# Minibinder mutations against Peptidase M15

A tryptophan at the very C-terminus of bacterial Peptidase M15 offered a broad aromatic surface to a 63-residue, three-helix minibinder. All structures and outcomes here were computed predictions, with no experimental check.

Target sequence: MGDLSKDFSRNEFSCKCGCGLDDVNPALITVLQDLRDWFRQPVTINSGCRCYDHNEAVQKKANPNYIANSSKSQHMLCAAADIVVKGISAGEVSRHLDIQYPNQCGIGSYNSFTHIDVRQRKARW

Starting binder: MEEEFRQMADSMDNPDARAAMRRMLARYENDPDSGMSYQDVLDQAADFLDVMDRLERRARESD

Binder helix 3 supplied most of the interface, with D47 forming a salt bridge to target R50 and hydrogen bonds to target H75 and H115. Helix 2 and the following loop covered target R124 and W125. Each candidate was made from the incumbent, the best design so far. Residues belong to the binder unless marked as the target's.

## M8A/D33Q

With M8A/D33Q, predicted binding dropped sharply from the starting design. M8 in helix 1 had rested against target N63, and the backbone of loop residue D33 had hydrogen-bonded to target K122. Neither replacement kept a steady contact, so either loss could have mattered.

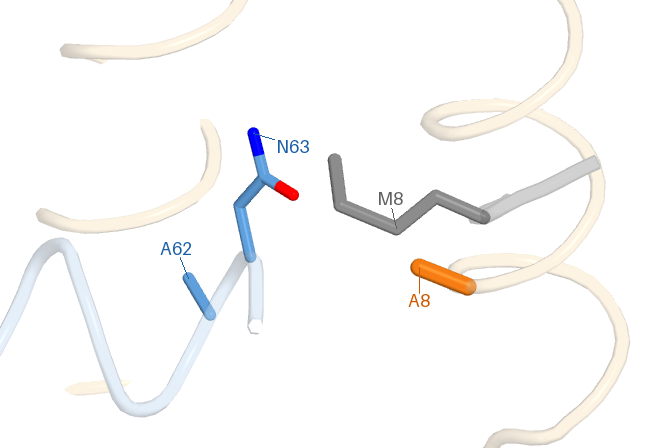
M8A beside target A62 and N63, with the old side chain gray, the new one orange and target residues blue. Throughout, dashed lines are the polar contacts of just the one model drawn; the discussion ignores those that don't recur across predictions.

## M36K/Q39Y

Grafting M36K/Q39Y onto the incumbent greatly loosened its modelled grip, leaving no reliable pose. M36 had lain against target R124 and W125, while Q39 had touched target K72 and bonded to the backbone of target S70. Lysine may have repelled the arginine, or tyrosine may have been too bulky to replace glutamine.

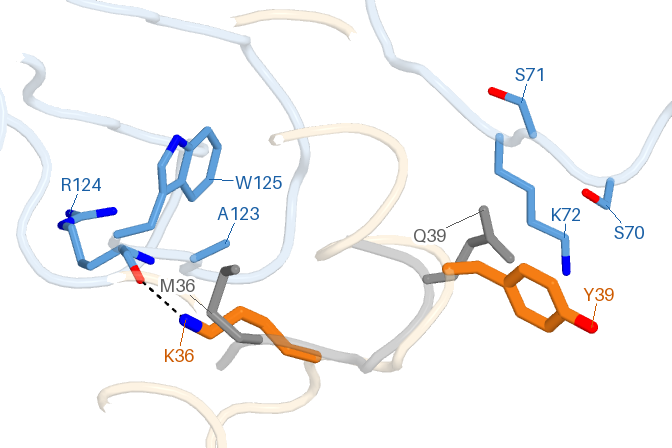
M36K/Q39Y with target S70, K72, R124 and W125.

## A46W/F48V

The computed verdict on A46W/F48V was a large loss. In helix 3, A46 had fitted against target Q59, and F48 against target Y110 and F113. The candidate could not be placed confidently, perhaps because tryptophan crowded a tight spot or valine gave up aromatic packing.

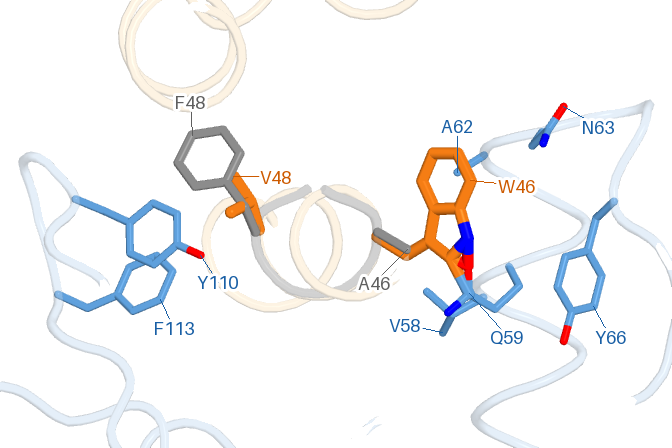
A46W/F48V with target Q59, A62, Y110 and F113.

## A46L/D53R

A46L/D53R was predicted to be strongly unfavorable, and no dependable pose emerged. Leucine again added bulk beside target Q59. D53 had formed a salt bridge with target K61, which arginine would be expected to turn into repulsion.

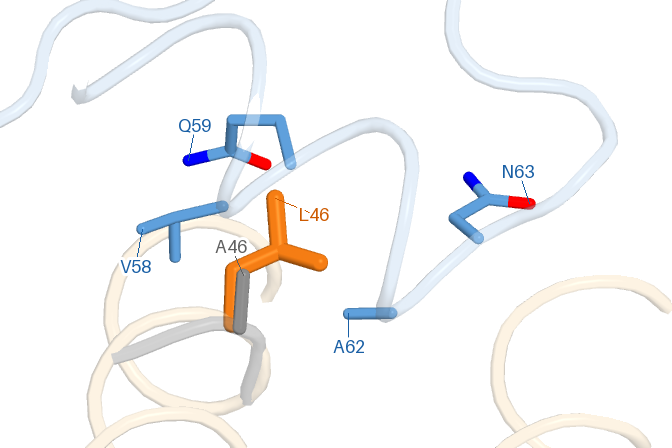
A46L laid onto the incumbent's pose, near target V58, Q59, A62 and N63.

## E4T/R27K

For E4T/R27K, predicted binding deteriorated relative to the incumbent. T4 kept the hydrogen bond to target N65 but lost the packing. K27 reached only target R124, whereas arginine's flat guanidinium had plausibly suited target W125 as well. New contacts from Q7 and M8 did not compensate.

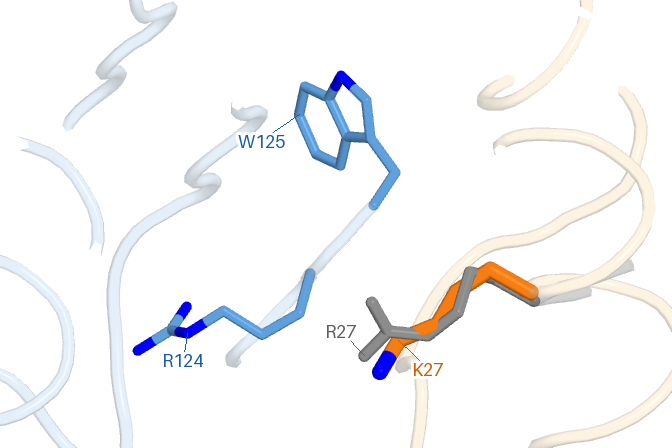
R27K beside target R124 and W125.

## D47E/D53P

When D47E/D53P was tried, modelled binding fell steeply and the pose became uncertain. The longer glutamate may have fitted poorly among target R50, H75 and H115. Proline removed the charge that had paired with target K61 and probably disturbed helix 3.

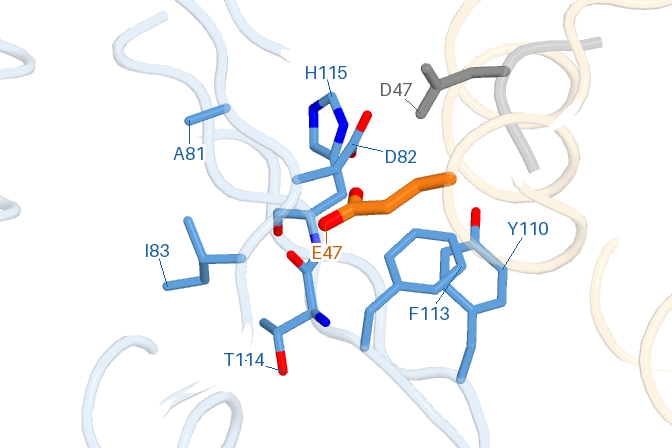
D47E laid onto the incumbent's pose, near target D82, F113 and H115.

## M8A/M36A

Adding M8A/M36A weakened the incumbent's predicted hold considerably. The methionines had packed against target N63 and against target R124 and W125, respectively. A8 only grazed target A62, and A36 scarcely reached the target's last three residues, suggesting that alanine was too short at one or both positions.

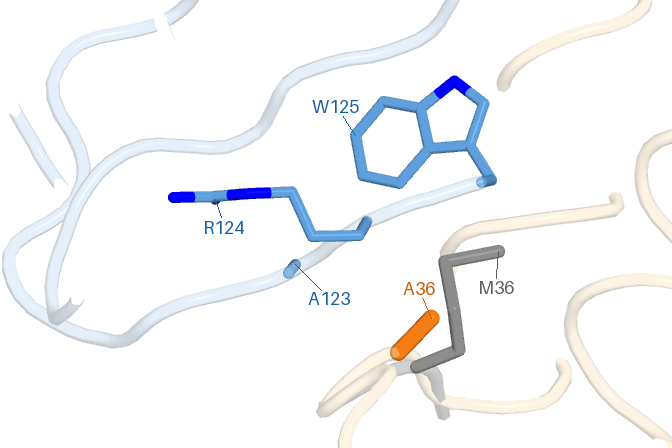
M36A beside target A123, R124 and W125.

## S34A/V51A

S34A/V51A came out as a large predicted loss. A34 preserved the backbone pairing with target R124. A51 still touched target D82 and F113 and added a backbone hydrogen bond to target N46. However, D47 lost its bonds to target H75 and H115, which may have been the real cost.

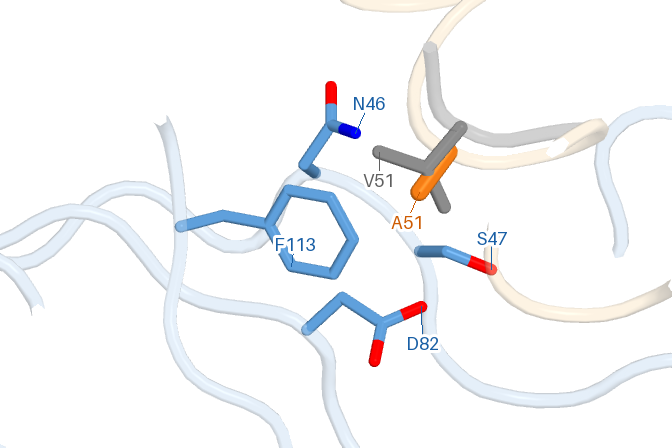
V51A among target N46, S47, D82 and F113.

## R27H/L42F

Against this target, R27H/L42F was modelled as highly unfavorable. H27 retained target W125 but lost target R124, while F42, like leucine, only brushed target Q59 and N63. Hydrogen bonds from D33 to target K122 and from D47 to target H115 also disappeared. Neither histidine nor lysine had reproduced arginine's double contact.

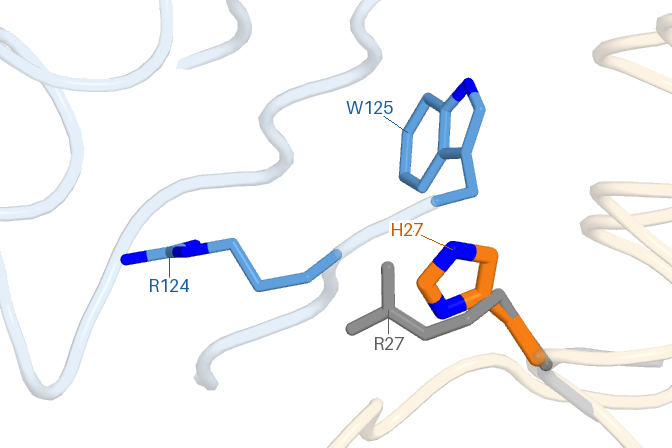
R27H beside target R124 and W125.

## R27G/D47I

Relative to the incumbent, R27G/D47I was predicted to bind far worse, with no trustworthy pose. Glycine removed the side chain covering target R124 and W125. Isoleucine could supply neither the charge for target R50 nor hydrogen bonds for the target histidines.

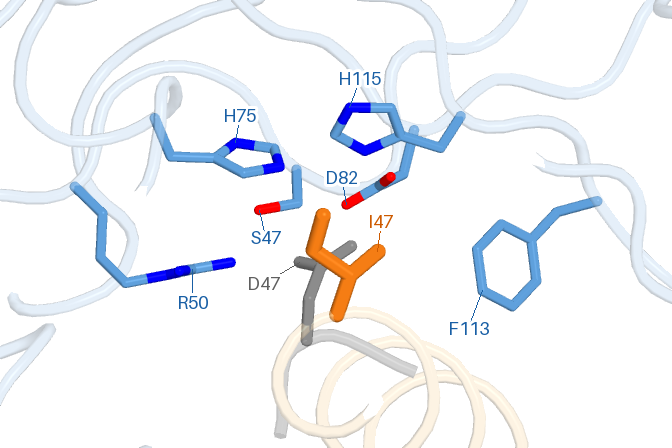
D47I laid onto the incumbent's pose, among target R50, H75, D82 and H115.

## Q7K/D63Q

With Q7K/D63Q, predicted binding rose. Neither position, one in helix 1 and the other at the binder's C-terminus, touched the target steadily before or after, so contacts did not explain the gain. Both mutations were carried forward in the new incumbent.

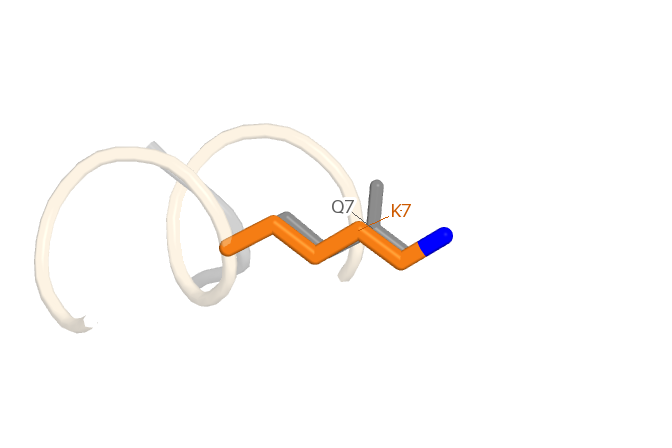
Q7K, with no target residue near enough to draw.

## S11R/D50E

Grafting S11R/D50E onto the new incumbent loosened its computed grip severely, and placement became unreliable. S11 in helix 1 had made no steady contact, whereas D50 had leaned on target V58. Both replacements were longer, so crowding was one possible cause.

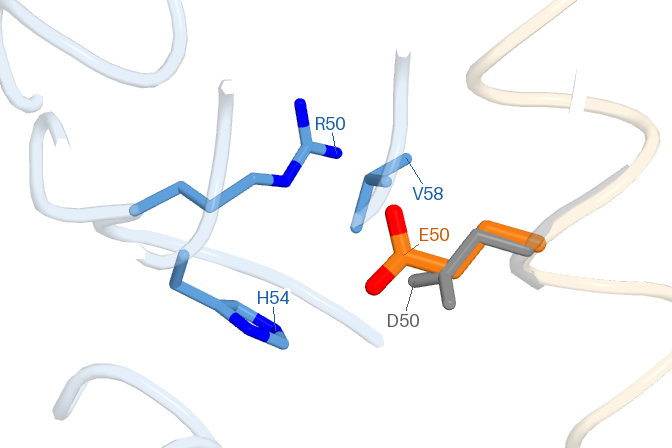
D50E laid onto the incumbent's pose, near target R50, H54 and V58.

## M52D/L55M

The verdict on M52D/L55M was a heavy predicted loss. M52 had packed against target F113, and L55 had skimmed target N46, S112 and F113. Neither replacement held a contact, and Q44 lost its bond to target H115. A short, charged aspartate was probably a poor partner for the phenylalanine ring.

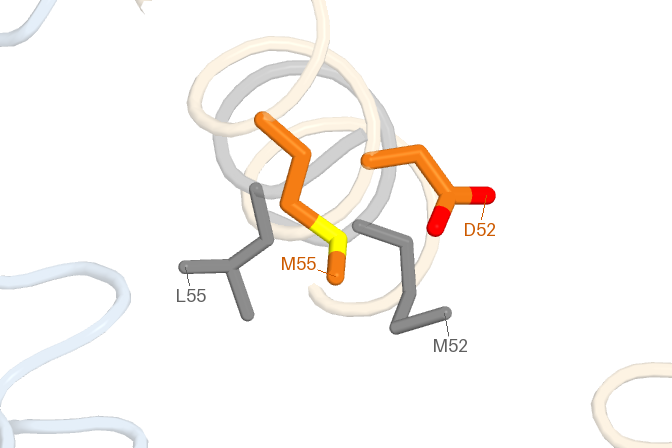
M52D/L55M with the old binder laid onto the new pose and no target residue near enough to draw.

## R54E/R58Q

R54E/R58Q had essentially no predicted effect and was not carried forward. Position 54 traded a hydrogen bond to the backbone of target N46 for contact with target K16. Q58 kept the bond to target N46 while removing a positive charge near that lysine. Better charge matching may have been offset by lost contacts from R23 to target S109 and from M52 to target F113.

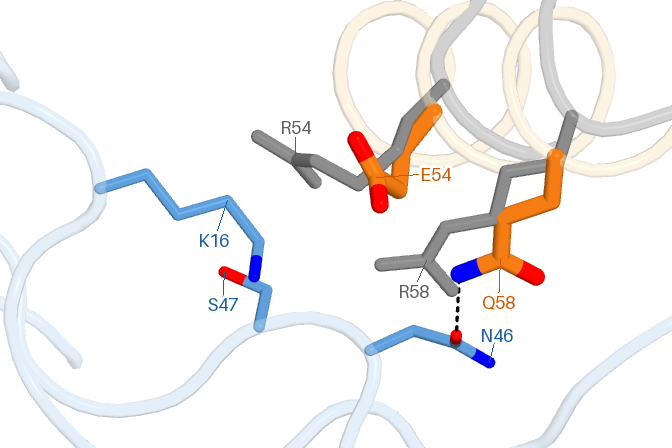
R54E/R58Q with target K16, N46 and S47.

## F48Y/V51T

For F48Y/V51T, predicted binding improved over the incumbent, and both mutations were carried forward. Y48 preserved the aromatic packing against target Y110 and F113. T51 kept valine's contacts with target D82 and F113 and added a hydrogen bond to that aspartate. Threonine's similar shape and extra hydroxyl plausibly suited this partly polar patch, although neither mutation was tested alone.

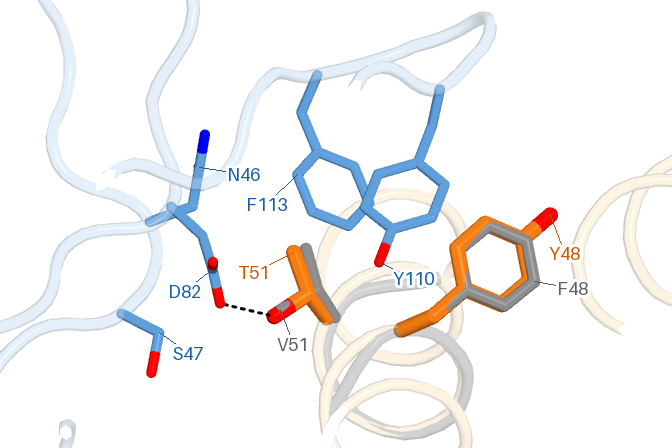
F48Y/V51T with target N46, D82, Y110 and F113.

## S11R/L49M

When S11R/L49M was tried, modelled binding dropped sharply. R11 came just within reach of target P64, and M49 met target A62 as leucine had. The damage may have been indirect: D33 lost its bond to target K122, Q44 its bond to target H115, and M36 its contact with target R124.

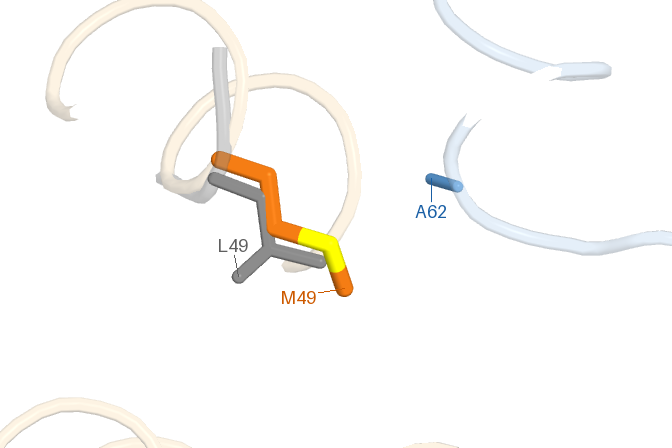
L49M beside target A62.

## S11R/A20D

Adding S11R/A20D loosened the incumbent's predicted grip. R11 now packed against target P64. In helix 2, where alanine had only grazed target Y110, D20 engaged target Y110 and N111 and bonded to the latter's backbone. These additions were apparently outweighed as M24 left target Y110, D33 lost its bond to target K122 and D47 lost its bond to target H75.

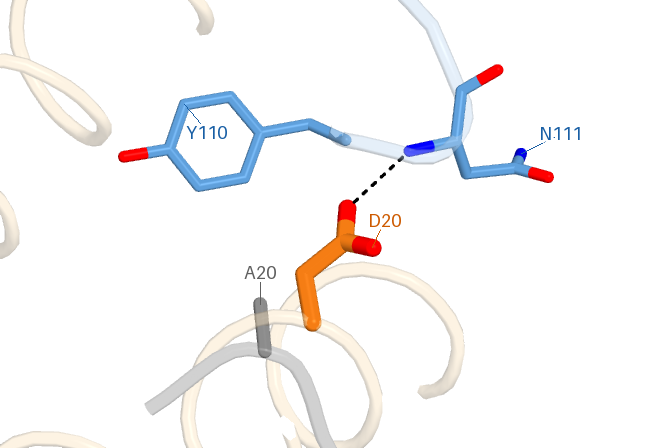
A20D beside target Y110 and N111.

## Q7K/F48Y/V51T/D63Q

The best design combined these four mutations and was predicted to bind far better than the start, with a confidently modelled interface.

Final binder: MEEEFRKMADSMDNPDARAAMRRMLARYENDPDSGMSYQDVLDQAADYLDTMDRLERRARESQ

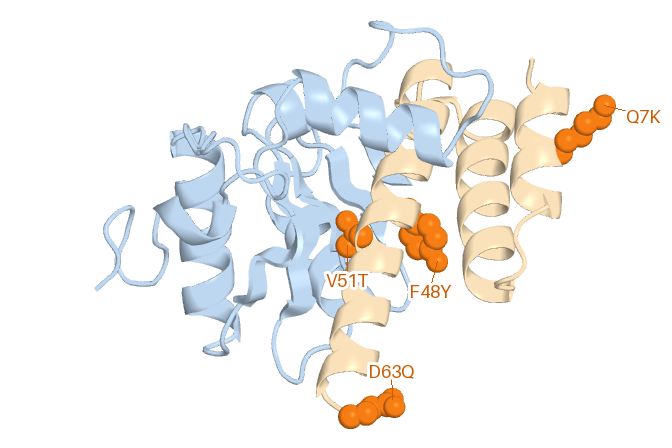
The final complex, with the target pale blue, the binder pale orange and the mutated side chains as orange spheres.

## What the target wanted

The predictions favored a polar center on helix 3: D47 facing target R50, H75 and H115, D43 bonding to target Q59 and S71 through S73, Q44 bonding to target H115, and D40 pairing with target R119. Around it, they favored a small residue at 46, an aromatic ring at 48, threonine at 51 beside target D82, and a nonpolar side chain at 52 against target F113. The long side chains of M24, R27 and M36 covered target W125, while the backbone at 34 paired with target R124.

Because mutations came in pairs, individual penalties remained inferences. The predictions disfavored candidates that replaced D47, enlarged A46, shortened M8, altered R27 or M36, or put a charge at 52 or proline in helix 3. Every candidate carrying S11R also lost ground, as did those that gained peripheral contacts while losing hydrogen bonds to the target's histidines.